# Substitutions in a minibinder against a Eubacteriales acyltransferase

The target was 1-acyl-sn-glycerol-3-phosphate acyltransferase from Eubacteriales, an enzyme of phospholipid synthesis.

Target sequence: MPYLWIFYGVYFLIKLYIKRTKFQILKKNMTQEEIDSYAYKEVKSLAKSLVDVTGSTVNVVGEENIPEGSCVFVGNHQANYDILAMLGFINKPIGFIAKKELMKLPAVNYWMKQIHCVFMDREDPRDSVRSIIEGVENLKKGYSMVIYPEGTRSQGPNMGEFKKGAMKLATKAGVPIVPVTINNTYEIFEAQKGKKVKASKVDIIISKPIETRGLSKEEQNNLSEFIKDIIQKNLNKIL

Starting minibinder, 78 residues: MSIEELLDEVEKVESYEDMKALLEEHEDFLDENVGYFPDGITAEDFLIALDFYGEDDFDIFFRFKDELLDELRRRLRR

Computed backbone of the complex, before any changes:
């Protein structure tokens, strides 16, 4: 079984390079809007393939809550497959804040850049601040993003503490926050301790957007707990 | 409150919780009076970046503290 997954990994990297080459040729005759739409479709397809190959299913509830303009999706973070489930199964172009080390991953870094991911070095305060500025600029340009305020993966059903930075990034950009609840992604790989891939029934719940314009400082300071409570209530319903 | 007063308070901070509380208390002053750091970074941007870290990121806290102290000292010398 591990050799089949290694072969699939190599195949997938080759596919990423081929798609990159095709896209670089095609985009010479595209507007930025066309480029963004193409990149969104390609990344969604790639992410969906990575989830589907595990035999997993993804159930999405609340898609009607996704706003038309840019927003910040704020979610609990159980596992790396959270990212792929969001990319592959949410009908909105999204990017992520990613570790700067991921810029070194060939082919993968290319596609992360095309969907406007922000690469942050958490060991460098100056680069972290530059990354926040980039994130706000992306939101103001109309690009949405997903942020996980726990700071790390829970690797299980229980949430950690919600750090306020994600909420403050959204309030600085003046865009809505969309709470997202995700469950059962940790069962695919992390719960298997790297020994196998297991099919899971992944749940994603998209909650009503929270407008951030006009909030007082006190209201902004309480956002993290308010959003965590929404996500916890949703987790309780599906557990 | 003055930049010198804020610098004195920041120098005394020895915990993430106390630094965060101090900066949150003086957020309006930082927005109004500490316009940017080197490379055009604002104090608000600095506070937002710090809020991505938690209590367990103790070493990163000191790096943020040092950057803020350096900036406040630079502004006093102007």
């Amino acid at each position: 079984m591990p050799y089949l997954w290694i072969f699939y990994g190599v195949y997938f990297l080759i596919k990423l390079y081929i798609k990159r080459t095709k896209f670089q040729i095609l985009k010479k005759n595209m507007t930025q809007e066309e480029i963004d739409s193409y990149a969104y479709k390609e990344v969604k397809s790639l992410a969906k393939s990575l989830v589907d190959v595990t035999g997993s299913t993804v159930n999405v509830v609340g898609e009607e809550n996704i706003p038309e303009g840019s927003c910040v999706f704020v979610g609990n973070h159980q596992a790396n497959y959270d990212i792929l489930a969001m990319l592959g199964f949410i009908n909105k172009p999204i990017g992520f804040i990613a570790k700067k080390e991921l810029m070194k991953l060939p082919a993968v870094n290319y596609w992360m850049k095309q969907i406007h991911c922000v690469f942050m070095d958490r060991e460098d305060p100056r680069d972290s601040v530059r990354s926040i500025i980039e994130g706000v600029e992306n939101l103001k340009k109309g690009y949405s993003m997903v942020i996980y305020p726990e700071g790390t993966r829970s690797q299980g059903p229980n949430m950690g503490e919600f750090k306020k930075g994600a909420m403050k990034l959204a309030t600085k950009a003046g865009v809505p926050i969309v709470p997202v609840t995700i469950n059962n992604t940790y069962e695919i790989f992390e719960a298997q301790k790297g020994k196998k891939v297991k099919a899971s029934k992944v749940d994603i719940i998209i909650s009503k957007p929270i407008e951030t314009r006009g909030l007082s400082k006190e209201e902004q300071n309480n956002l993290s707990e308010f959003i965590k409570d929404i996500i916890q209530k949703n987790l309780n319903k599906i557990l | 409150m003055s930049i010198e007063e804020l610098l004195d308070e920041v120098e005394k901070v020895e915990s993430y919780e106390d630094m965060k509380a101090l900066l949150e208390e003086h957020e309006d002053f930082l927005d109004e009076n500490v316009g940017y750091f080197p490379d055009g970074i604002t104090a608000e941007d600095f506070l937002i970046a710090l809020d991505f870290y938690g209590e367990d990121d103790f070493d990163i806290f000191f790096r943020f503290k040092d950057e803020l102290l350096d900036e406040l000292r630079r502004r006093l010398r102007r």

The site on the target comprised two helical stretches, P125 to I133 and K164 to K172, with neighbouring loops and the strand residues I97 and I147. It combined nonpolar side chains with many lysines and arginines. All structures and binding effects reported here were predicted, and none was measured. Each design was made from the running best, initially the starting sequence, and substitution positions refer to the binder.

## Helices 3 and 4 and nearby positions

The first design combined K to M at position 20, D to L at position 51 and F to T at position 64. Binder K20 had sat near the like-charged target K164, and binder F64 had rested on target P125. Binder D51 had touched target K164, formed a salt bridge with target K168 and shared a backbone hydrogen bond with target G165. Predicted affinity fell, and no reliable bound arrangement emerged. Loss of the salt bridge or the aromatic ring may have contributed.

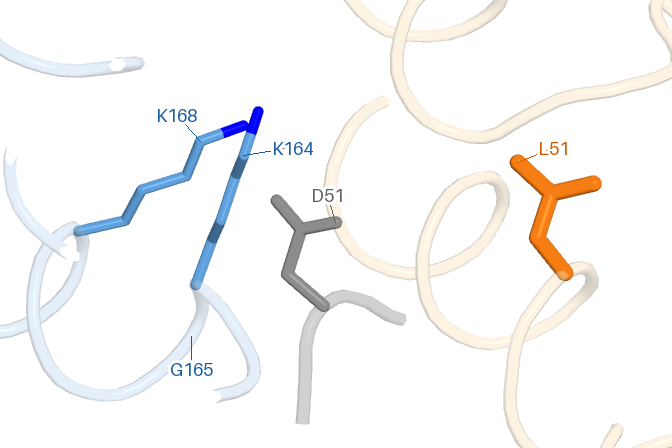
D to L at position 51, overlaid on the earlier pose, with the old side chain gray, the new one orange and target K164, G165 and K168 blue. Each close-up shows one of several predicted models, with close polar atoms joined by dashes; the text goes by what most predictions agree on, which may be fewer bonds.

F to I at position 64 changed only the helix 4 ring that lay against target P125. The design underperformed in silico and could not be placed with confidence. A shorter, branched side chain probably covered the proline less well than a flat ring.

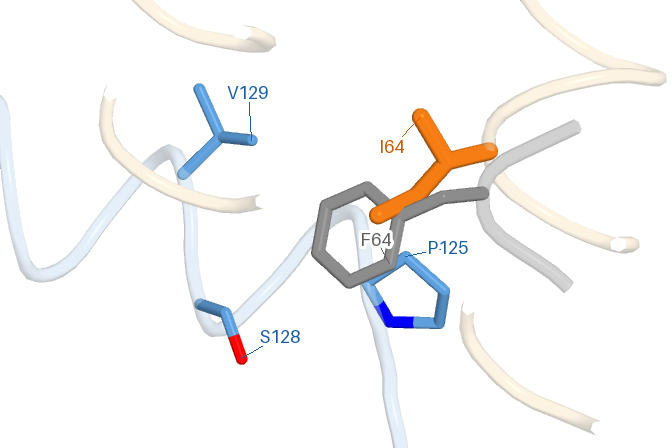
F to I at position 64, with target P125, S128 and V129.

A to E at position 49 replaced a helix 3 methyl group tucked against target S128 and V129. Predicted affinity dropped, leaving the binding geometry uncertain. This close-fitting, partly nonpolar spot was probably ill suited to a larger, charged group.

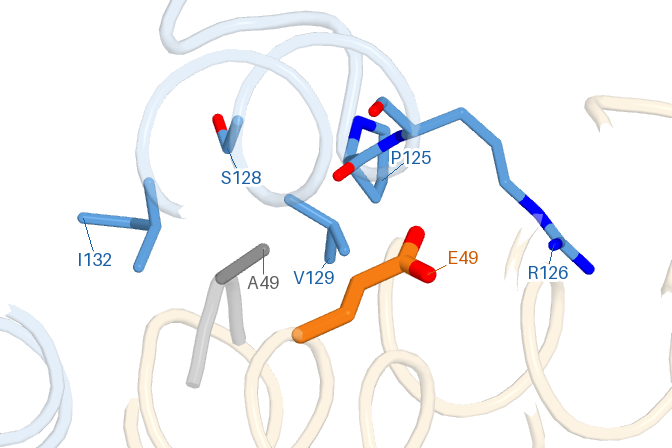
A to E at position 49, with target S128, V129 and I132.

The next design paired E to R at position 44 with Y to K at position 53. Binder E44 had formed a salt bridge with target K172, while the binder's loop residue Y53 had leaned on target R122 and hydrogen-bonded to its backbone and to target S128. The pair underperformed in silico, with no dependable model of the complex. Both substitutions put positive charge near basic target residues, making repulsion a plausible cause.

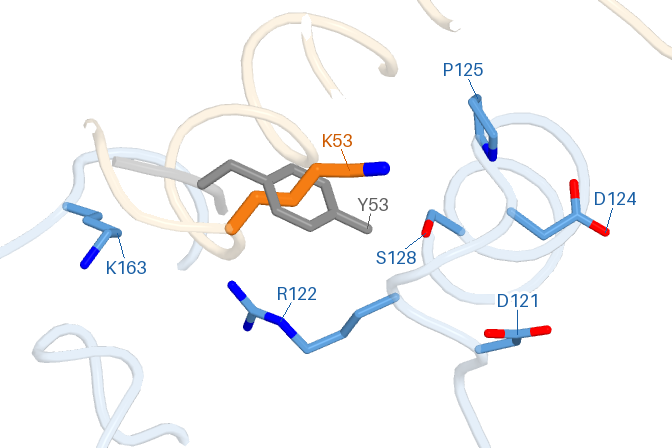
Y to K at position 53, overlaid on the earlier pose, with target R122, S128 and K163.

D to V at position 51 came with R to H at position 63. Binder D51 had paired with target K168, and binder R63 had touched target P125 and held target E123 by a salt bridge and a hydrogen bond to its backbone. Predicted affinity fell. The binder's placement was unresolved, though the removal of two charge pairs offered a likely explanation.

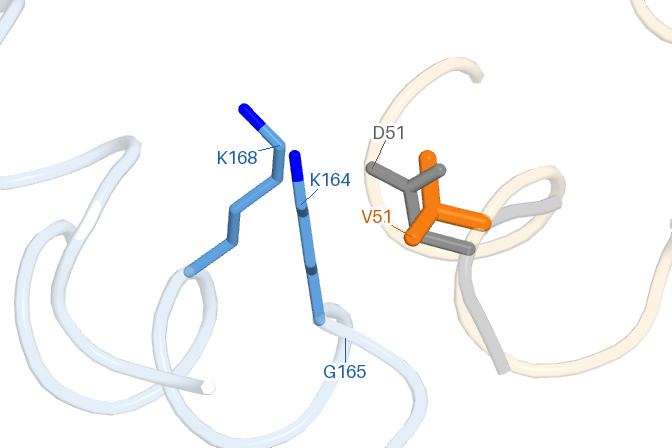
D to V at position 51, with target K164, G165 and K168.

## The chain ends, the loops and adjoining helices

S to T at position 2 altered a residue near the binder's N terminus that had no persistent contact with the target. Predicted affinity rose, and this design became the running best. The threonine made no lasting contact either. Binder K20 no longer sat close to target K164, but the contacts did not clearly explain the gain.

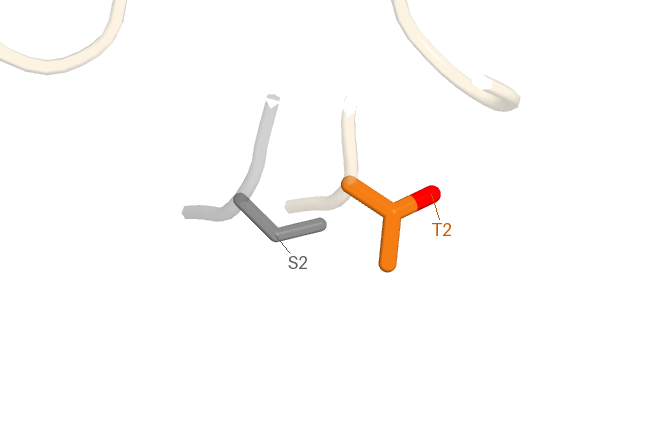
S to T at position 2, with no target residue near enough to draw.

Three loop substitutions followed: I to A at position 41, D to G at position 56 and R to Q at position 78. Binder I41 had lain against target V129, binder D56 had formed a salt bridge with target K163, and binder R78 had lacked a regular partner. The design outperformed the running best in silico, and all three were carried forward. The alanine only grazed target V129 and I133, the other two made no stable contact, and binder R63 regained a salt bridge with target E123. Smaller loop residues may have let the helices settle better, but no single substitution could be credited.

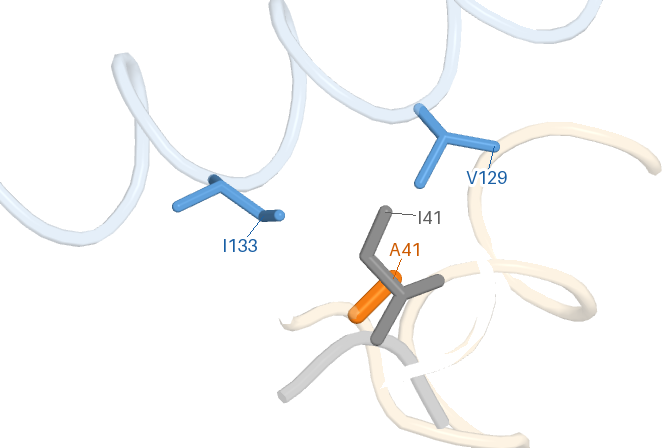
I to A at position 41, with target V129 and I133.

Another design introduced V to L at position 10, A to L at position 49 and Y to L at position 53. Binder V10 had been outside the interface, binder A49 had met target S128 and V129, and binder Y53 had hydrogen-bonded to target R122 and S128. Predicted affinity declined. Binder L49 additionally reached target M120 and I132, while binder L53 still touched target R122 and made a backbone hydrogen bond to target K163. The tyrosine's hydrogen bonds disappeared, as did backbone bonds from binder D51 and F52, and these losses may have outweighed the added packing.

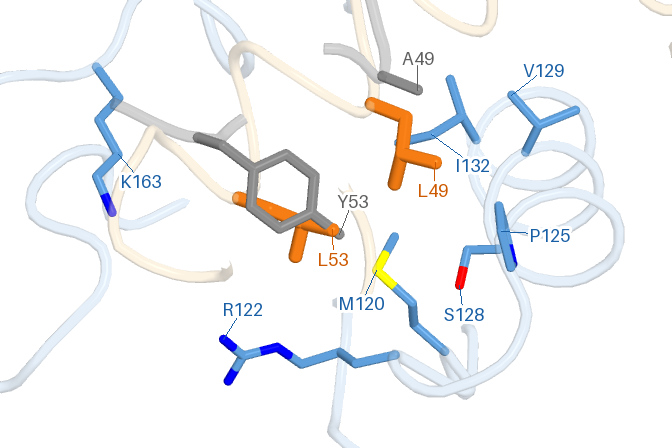
A to L at position 49 and Y to L at position 53, with target M120, R122, S128, V129, I132 and K163.

D to G at position 39 and F to L at position 61 changed a loop residue and a helix 4 residue, neither consistently touching the target. Predicted affinity was essentially unchanged, and the running best was retained. Neither new residue engaged the target, and the loss of some contacts elsewhere, including that of binder I60 with target E123, carried no evident cost.

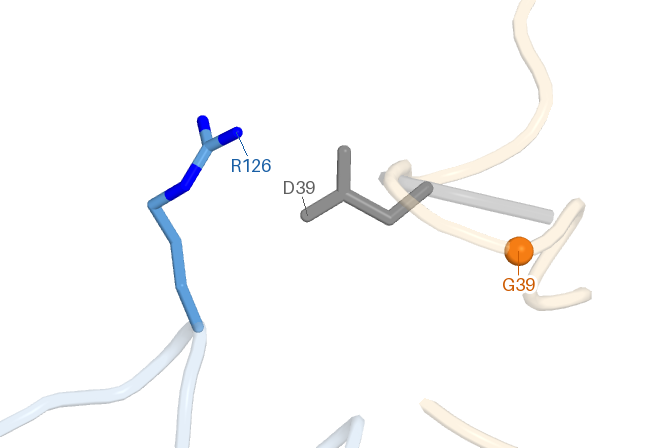
D to G at position 39, with target R126.

## The surface around target P125 and V129

In helix 4, F to W at position 64 was combined with E to F at position 67. Both original residues had contacted target P125, and the glutamate had also formed a salt bridge with target R126. The combination outperformed the running best in silico and replaced it. Binder W64 spanned target P125, S128 and V129, while binder F67 lay against target P125 and R126. Broader aromatic coverage of this helical turn apparently more than repaid the lost charge pair.

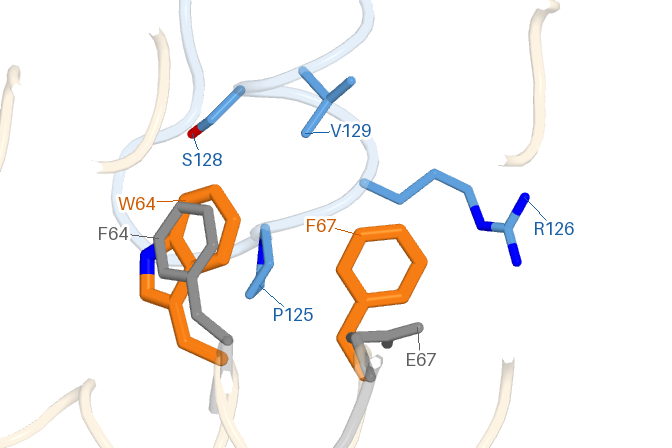
F to W at position 64 and E to F at position 67, with target P125, R126, S128 and V129.

F to V at position 46 shortened a helix 3 side chain that had touched target V129. Predicted affinity rose, and the valine was kept. It preserved that contact, while binder D39 gained a salt bridge with target R126 and binder A49 took over from binder W64 against target S128. The smaller residue may have allowed helix 3 to seat more snugly.

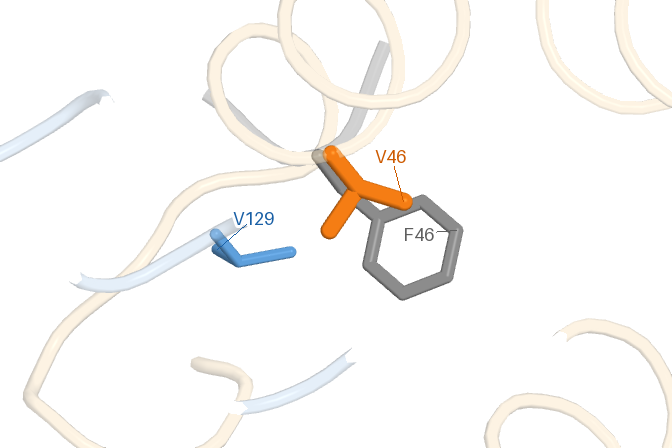
F to V at position 46, with target V129.

W to F at position 64 restored the original residue where tryptophan had covered target P125 and V129. The reversion underperformed in silico. Phenylalanine reached only the proline, and target R126 paired with binder E71 instead of binder D39. This single substitution supported a contribution from the tryptophan itself, probably through its longer reach.

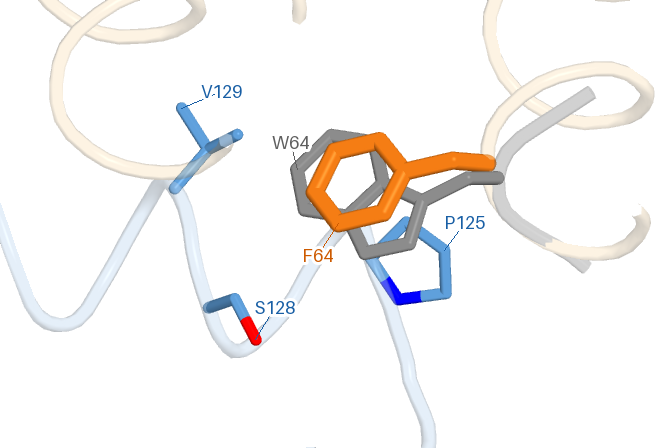
W to F at position 64, with target P125, S128 and V129.

## Target R122 and the neighbouring lysines

D to S at position 57 replaced a loop carboxylate that had formed a salt bridge with target R122. Predicted affinity fell. The serine found no steady partner, and binder F52 lost its backbone hydrogen bond to the same arginine. Although other contacts appeared, the aspartate had probably helped hold that arginine against the binder.

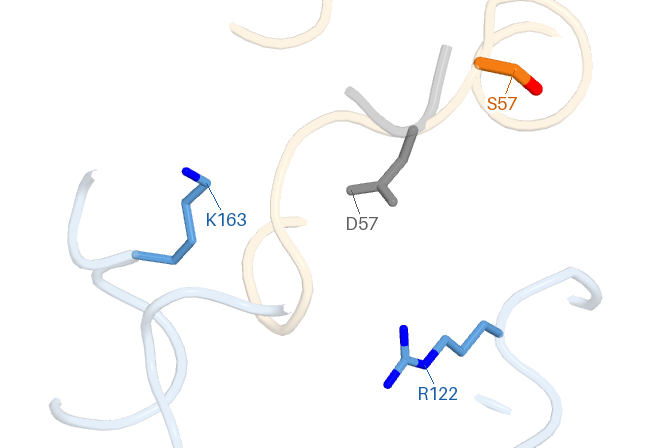
D to S at position 57, with target R122 and K163.

One design brought together D to Y at position 51, Y to W at position 53 and F to Q at position 67. The old residues had supplied, respectively, a salt bridge to target K168, hydrogen bonds to target R122 and S128, and packing against target P125 and R126. It underperformed in silico by a wide margin. Binder Y51 lay on target K164 and K168 without a charge pair, binder W53 met target M120 and R122 without hydrogen bonds, and binder Q67 only brushed target R126. Losses at several points probably added up.

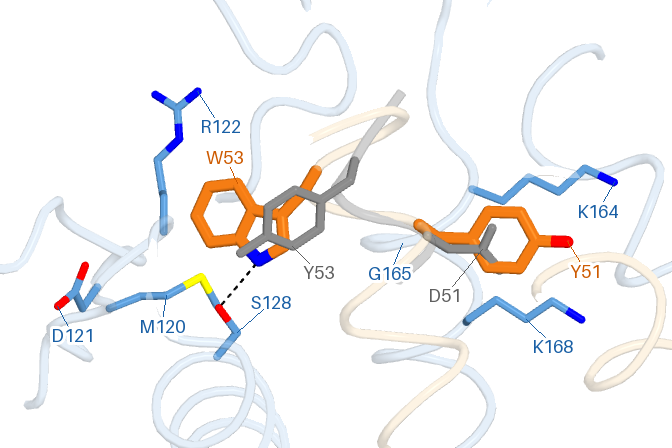
D to Y at position 51 and Y to W at position 53, with target M120, R122, S128, K164 and K168.

Y to D at position 53 changed only the tyrosine that had both packed against and hydrogen-bonded to target R122 and S128. Predicted affinity decreased. The aspartate formed a salt bridge with target R122, but binder D57 and F52 lost their bonds to that arginine. The new charge pair therefore seemed merely to displace an existing one, at the price of the tyrosine's interactions.

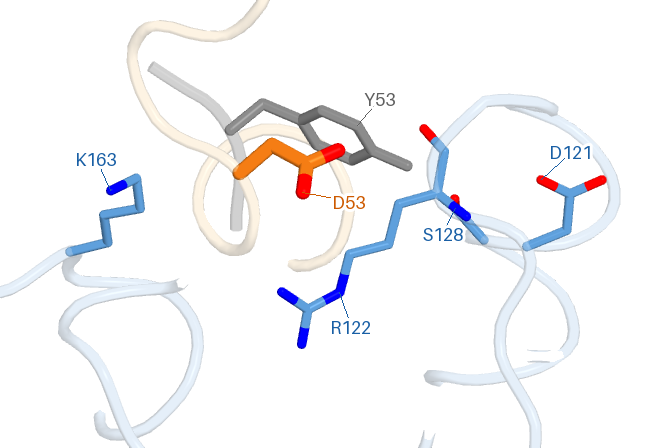
Y to D at position 53, with target D121, R122, S128 and K163.

E to L at position 44 was combined with Y to W at position 53 and G to E at position 54. Binder E44 had paired with target K172, binder Y53 had linked target R122 and S128, and binder G54 had lightly contacted target K163. Predicted affinity fell sharply. The leucine touched target K172 without a salt bridge, the tryptophan made only a backbone hydrogen bond to target K163, and the new glutamate skimmed target R122, G151 and T152. Binder D51 also lost its backbone bond to target G165, suggesting that the bulkier loop had disturbed the end of helix 3, although individual effects were not separated.

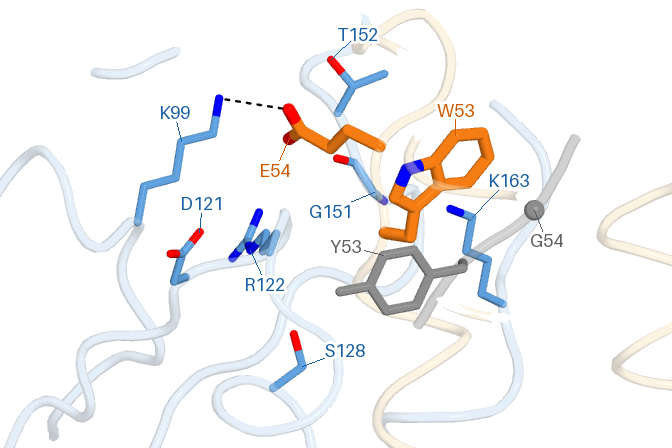
Y to W at position 53 and G to E at position 54, with target R122, S128, G151, T152 and K163.

## The complete interface

The overall best design was the one that introduced V at position 46, and it also carried binder T2, A41, G56, W64, F67 and Q78. It far outperformed the starting design in silico, and its interface was predicted with confidence.

Final sequence: MTIEELLDEVEKVESYEDMKALLEEHEDFLDENVGYFPDGATAEDVLIALDFYGEGDFDIFFRWKDFLLDELRRRLRQ

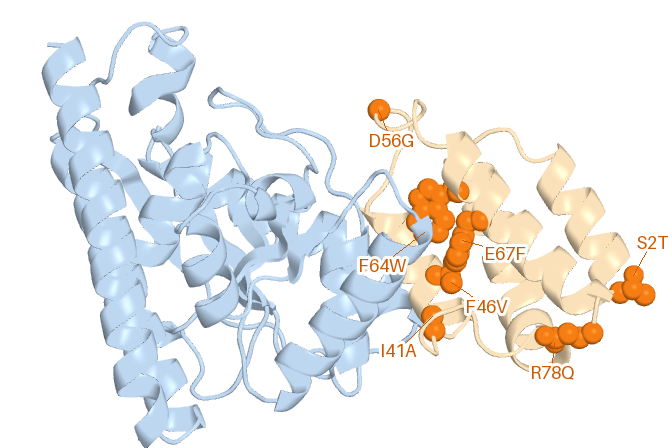
The final complex, with the target pale blue, the binder pale orange and side chains that differ from the start as orange spheres.

The predictions favored a nonpolar centre on binder helix 3. Binder I48 and F52, which were never varied, together covered target I97, I132, I147 and L169. Beside them, alanine at position 49 and valine at position 46 suited target V129. On helix 4, tryptophan was preferred at position 64, with phenylalanine alongside it at position 67, although the latter was never tested alone.

Around this centre, the predictions favored tyrosine at position 53, for both its ring and its hydrogen bonds, and aspartate at position 57 opposite target R122. The best design also kept acidic residues at positions 44 and 51, facing target K172 and K168, and arginine at position 63, facing target E123, though these were varied only in combinations. The models argued against glutamate at position 49, nonaromatic residues at position 64 and replacement of the tyrosine, and more tentatively against removing the acids that faced target K168 and K172.